Substitutions in a nanobody designed against a CheW-like domain

A tryptophan on a strand of the target, a CheW-like domain-containing protein from an unclassified Nitrospirota bacterium, was the most distinctive residue of the site. The site also included a helical isoleucine and valine, neighbouring strands and stretches of loop. All structures and binding effects described here were computed, and none was measured.

Target sequence: MAESTFVQDAPAAEEASLGFCTFQIGGEFYGLDIVLVQEVIRSQKVFPVPTTPPYVLGVINLRGTIIPIVDIKRVLMQTPWRETPDTRLLILQQDQTLVGWAVDAVGDIAWLPVSRVEPFQTRRDEPGFKYVDRIGKVSEQTALALVDGPRLIADLRIRG

Starting nanobody: QVQLVETGGGLVQAGGSLRLSCAASGNTSNIFAMGWYRQAPGKQRELVAAILNTGWKFYADSVQGRFTISRDNAKNAVYLQMNSLTPEDTAVYFCNAAVQAPGNSTILLSYWGQGTQVTVSS

Residues were numbered sequentially along each chain, without an antibody numbering scheme, and belong to the nanobody unless assigned to the target. In the starting model, F32 of CDR1 lay against target I34, V35 and W111, CDR2 covered the region around target Q38, and CDR3 ran alongside target A16 to L18. Each mutant was built on and compared with the best design so far, called the reference.

T106V/L109Y, in CDR3, left computed binding essentially unchanged. Valine kept the threonine's contact with target L18 and reached target V35, while tyrosine added target E15 to the leucine's contact with target A16. The extra contacts brought no evident benefit, and the starting design remained the reference.

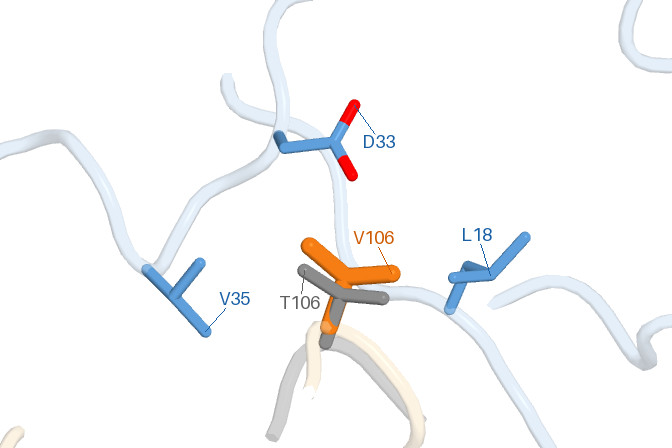
T106V near target L18, D33 and V35, with the old side chain in gray, the new one in orange and target residues in blue. Dashes in these pictures mark polar contacts in a single prediction; a bond that most other predictions lack is treated as absent in the text.

L108P/L109T ranked far worse and could not be placed on the target with confidence. L108 had touched target W111 and made a backbone hydrogen bond with target S17. Proline lacks an amide hydrogen and suits strand pairing poorly, which may explain the loss, although the leucine beside target A16 was replaced too.

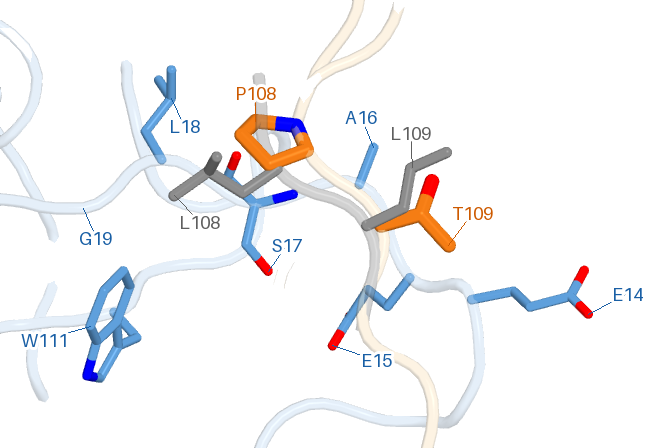
L108P/L109T laid onto the earlier pose, near target A16, S17 and W111.

In CDR2, L52Y/T54D was expected to hurt binding severely, and it gave no reliable binding geometry. L52 had rested against target I34, and T54 had hydrogen-bonded to the backbone of target Q38. A bulky ring might have crowded the first site, and aspartate normally cannot donate a hydrogen bond as threonine does, but the two effects were not separated.

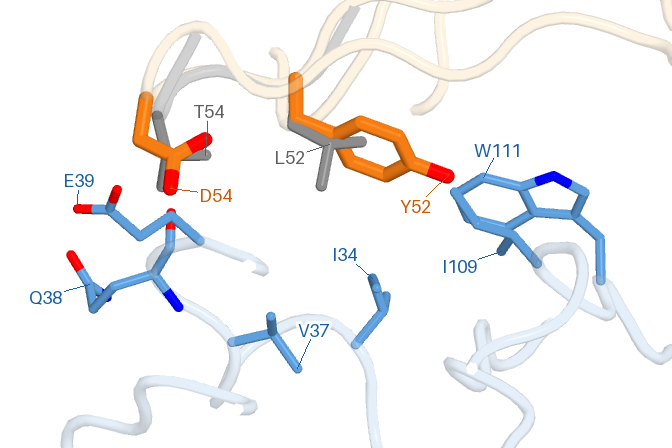
L52Y/T54D laid onto the earlier pose, near target I34, Q38 and E39.

With I107L in CDR3, the modelled interaction got weaker. Isoleucine had touched target A16 and L18, whereas leucine reached only A16. Framework Y37 and W56 of CDR2 lost contact with target P11 and C21, respectively, and new hydrogen bonds to target W111 and S17 apparently did not compensate.

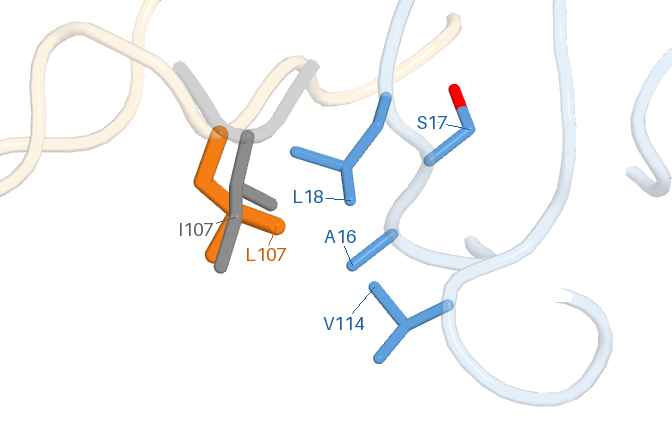
I107L beside target A16, S17 and L18.

F58Y/T106N ranked better and became the reference. In CDR2, tyrosine kept the phenylalanine's contact with target I109 and added contact and a hydrogen bond with target D108, whose carboxylate suits a hydroxyl donor. N106 gave up close contact with target L18 and only grazed the surface, while W56 drew away from target C21 and I34. The new hydrogen bond was a plausible source of the gain, though neither substitution was tested alone.

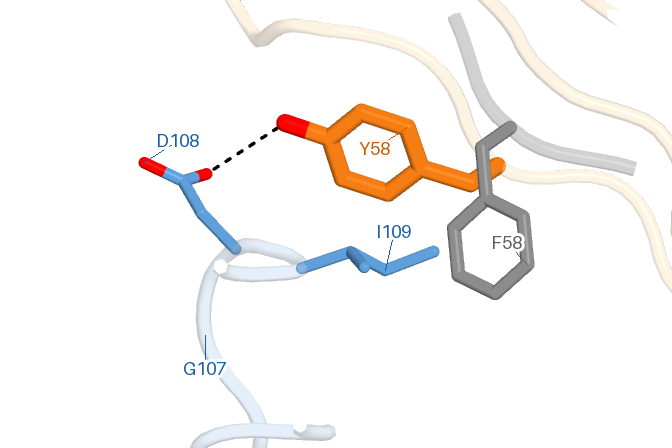
F58Y beside target G107, D108 and I109.

Computed binding fell steeply with L108D/L109N, for which no trustworthy complex emerged. The leucines had met target W111 and A16. Their polar replacements probably suited these nonpolar partners poorly, particularly a charged aspartate against the indole ring.

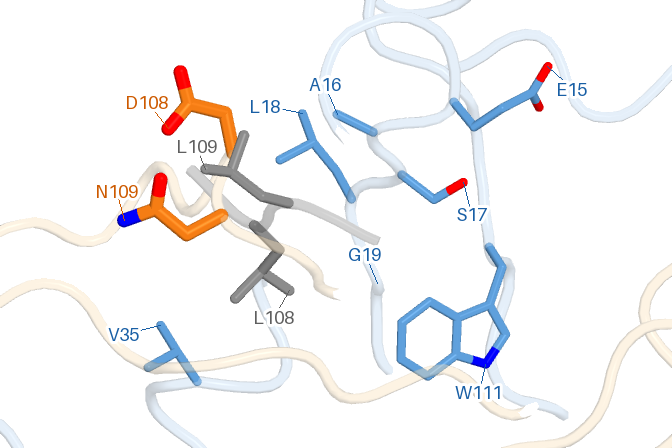
L108D/L109N with target A16, S17 and W111.

L52E alone was expected to reduce affinity greatly, and the nanobody's position became uncertain. Glutamate replaced a leucine that had lain against target I34, so the likely cost was burying a charge on a hydrophobic surface.

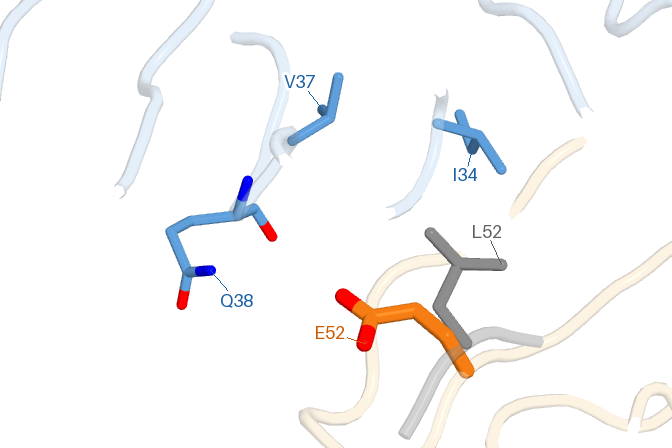
L52E laid onto the earlier pose, near target I34, V37 and Q38.

A98K, at the base of CDR3, strengthened the modelled interaction and was carried forward. Both residues touched target W111, but lysine offers a long aliphatic stem and a positive charge, either of which can favour an aromatic face. That explanation remained tentative, since contacts were lost elsewhere: F32 with target W111, I107 with target L18, and the S110 backbone hydrogen bond with target E14.

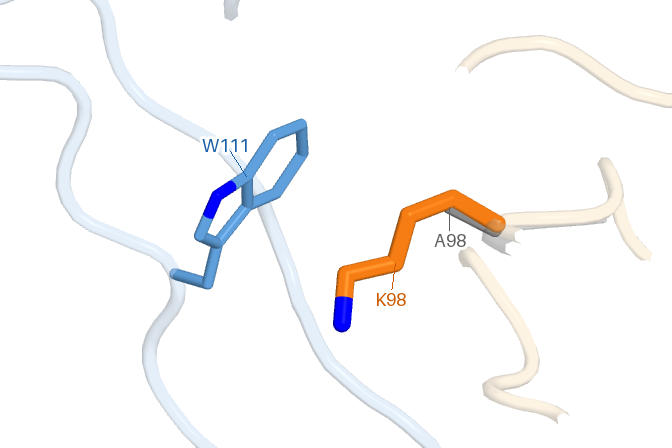
A98K beside target W111.

T54R/L109Y ranked worse. Arginine still touched target Q38, but its hydrogen bond went to the backbone of target V35 in place of Q38. Y109 again reached target E15 and A16, while W56 and I107 regained target I34 and L18, respectively. Because L109Y had earlier been part of a neutral pair, the loss of the threonine was the likelier cause.

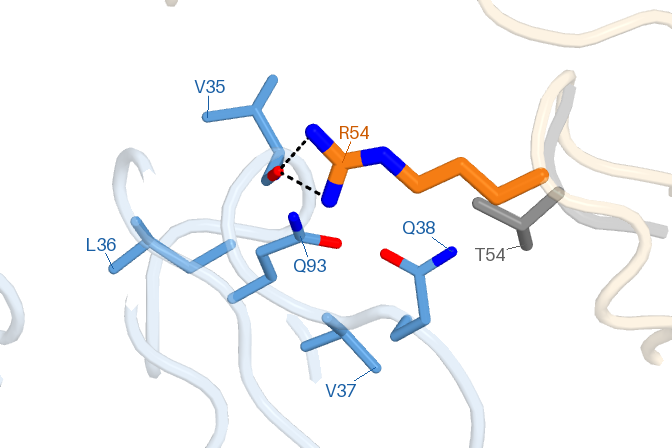
T54R near target V35, V37 and Q38.

Computed binding went up with I107T/L108F, which became the reference. Phenylalanine preserved the backbone hydrogen bond with target S17 and the contact with target W111, and extended to target G19 and I34. F32 and A33 also closed onto target W111, although Y37 lost its hydrogen bond there and T107 merely brushed target A16, which isoleucine had contacted. Better filling of the hollow between target I34 and W111 may have driven the gain, but the ring's contribution was not isolated.

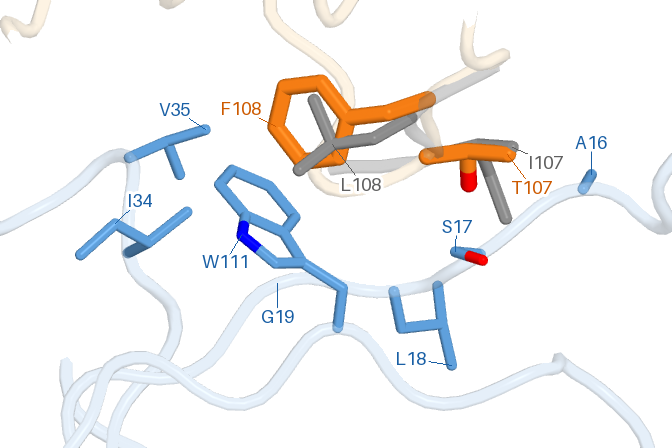
I107T/L108F with target S17, G19, I34 and W111.

Y58W made no appreciable difference to predicted binding and was not kept. Tryptophan still covered target D108 and I109, but hydrogen-bonded to the backbone of target G107 instead of to D108, and framework W112 lost contact with target E14. Either aromatic donor seemed adequate here.

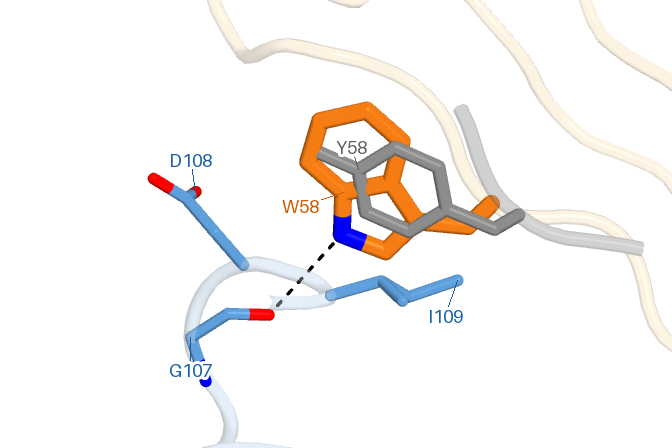
Y58W beside target G107, D108 and I109.

Q100D, in CDR3, was expected to hurt binding. Glutamine had only skimmed target V35, and aspartate made no stable contact. The damage appeared to be indirect: N106, which by then hydrogen-bonded to the backbone of target G19 and touched target D33, lost those interactions. Gains by T107 at target L18 and F108 at target V35 did not offset this.

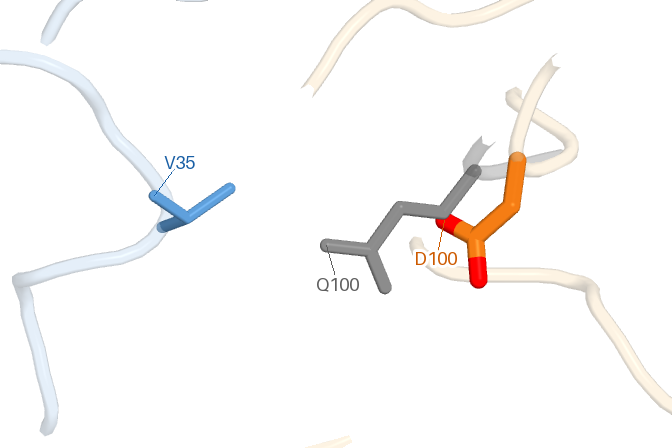
Q100D near target V35.

The modelled interaction weakened with W56F/T107S. Tryptophan had spanned target V37, E39, V40 and I109, whereas phenylalanine reached only E39 and V40, and nearby T54 lost its hydrogen bond to target Q38. Serine was as peripheral as threonine had been, which pointed to the smaller ring as the probable cause.

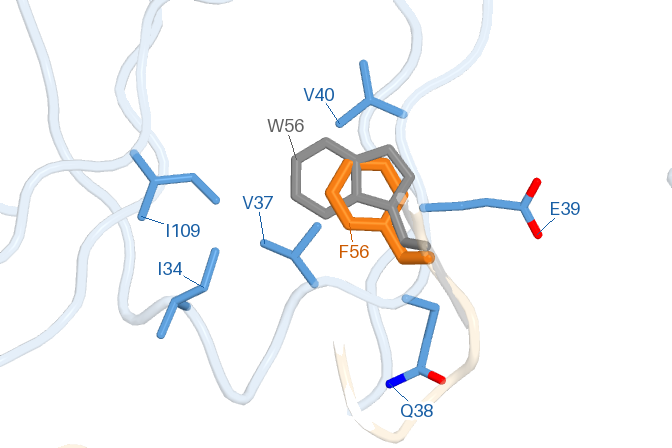
W56F with target V37, E39, V40 and I109.

For T54L/L109M, computed binding went down. Leucine stayed against target Q38 but had no hydroxyl to bond with its backbone. Methionine touched target E14 as well as A16, while W112 lost target E14 and W56 gained target I34. The result was consistent with a role for the threonine's hydrogen bond, without excluding a cost from methionine.

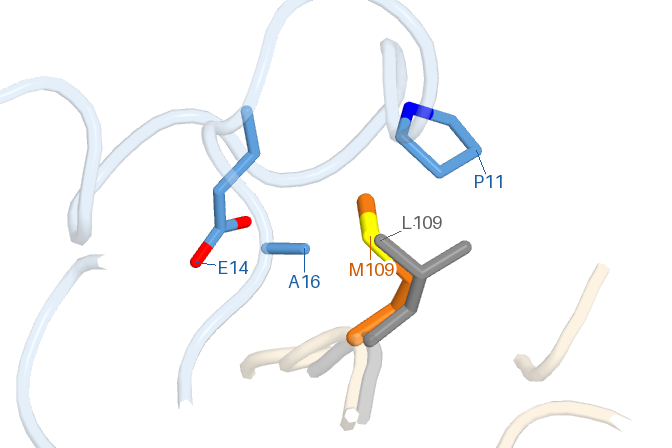
L109M near target P11, E14 and A16.

F32W ranked about level with the reference and was not adopted. The larger ring met the same target residues, I34, V35 and W111. New interactions of Y37 with target W111 and F108 with target V35 may have balanced the loss of those between W112 and target E14.

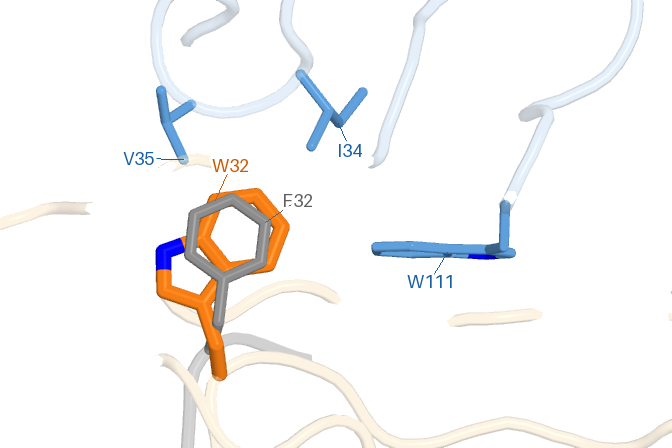
F32W against target I34, V35 and W111.

Predicted affinity hardly moved with L52I, so leucine was retained. Isoleucine lost the contact with target I34 and lay only loosely near target V37. A nonpolar side chain of this size therefore seemed to matter more than the particular contact.

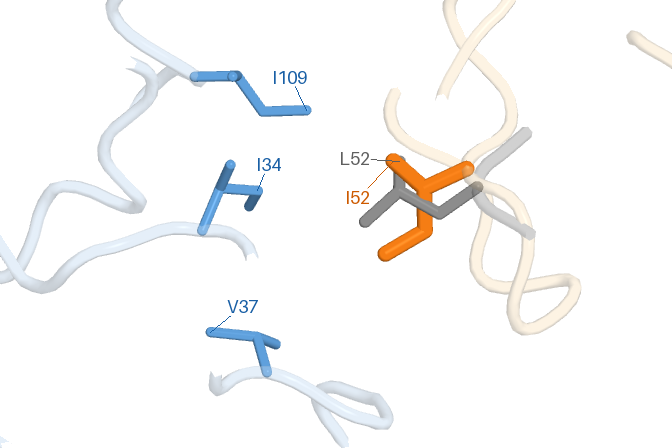
L52I near target I34, V37 and I109.

L52Y/L109I made the modelled interaction much weaker. Tyrosine met target W111 where leucine had met target I34, while isoleucine kept the contact with target A16. A33 lost target W111, N106 lost its backbone pairing with target G19, and F108 also left G19. The ring probably intruded on the hydrophobic centre of the interface, in keeping with the earlier mutant containing L52Y.

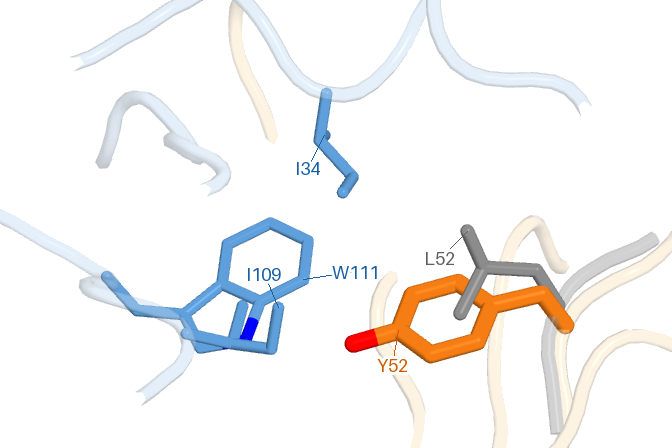
L52Y near target I34, I109 and W111.

W56Y/N106F was expected to reduce affinity sharply, and the nanobody adopted a different pose. Y56 left the patch around target V40 for target A16, S17 and L18. F106 lay against target G107 and D108, without the asparagine's hydrogen bonds to the backbone of target G19 and I34. Two anchors had changed together, so neither could be blamed alone.

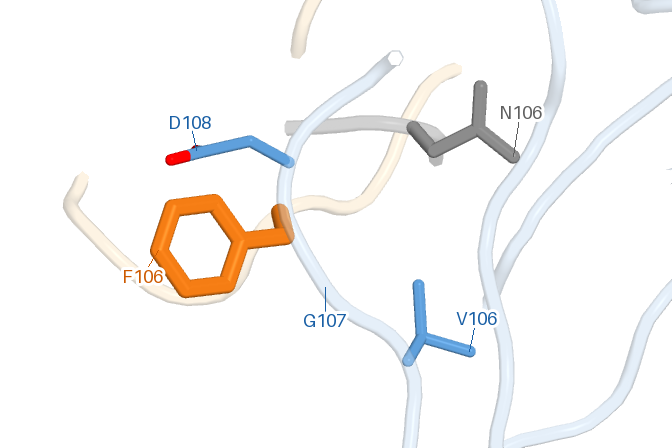
N106F near target V106, G107 and D108, with the old binder laid onto the new pose.

The best design overall carried F58Y/A98K/T106N/I107T/L108F. It ranked far better than the starting nanobody, and its interface was predicted with confidence.

Final nanobody: QVQLVETGGGLVQAGGSLRLSCAASGNTSNIFAMGWYRQAPGKQRELVAAILNTGWKYYADSVQGRFTISRDNAKNAVYLQMNSLTPEDTAVYFCNAKVQAPGNSNTFLSYWGQGTQVTVSS

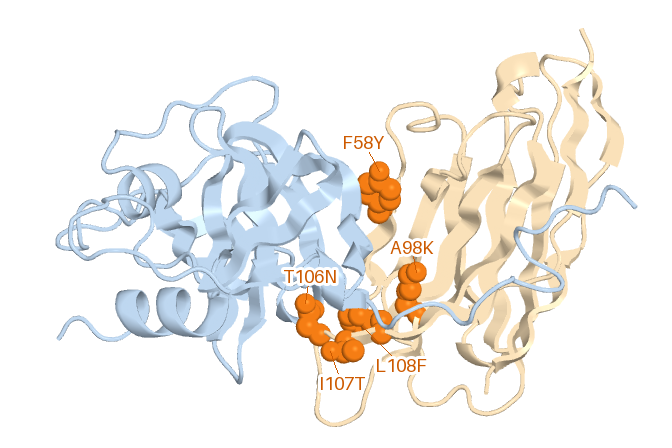
The final complex, with the target in pale blue, the nanobody in pale orange and side chains that differ from the start as orange spheres.

Taken together, the predictions favoured a largely hydrophobic cluster around target I34, V35 and W111, supplied by phenylalanine or tryptophan at nanobody position 32, leucine or isoleucine at 52, lysine at 98 and phenylalanine at 108. CDR3 was held by backbone pairing with target S17 and G19, with asparagine at 106 adding polar contacts. In CDR2, the preferred residues were threonine at 54 for the backbone of target Q38, tryptophan at 56 for the patch around target V40, and an aromatic hydrogen-bond donor at 58 beside target D108. Several of these preferences rested on paired substitutions and were correspondingly less certain.

The models argued against glutamate at nanobody position 52, aspartate at 100 and leucine at 107. On the evidence of pairs, they also disfavoured tyrosine at 52, proline or aspartate at 108, a smaller ring at 56 and replacement of T54. Larger rings at 32 and 58, and extra reach at 109, offered no predicted advantage.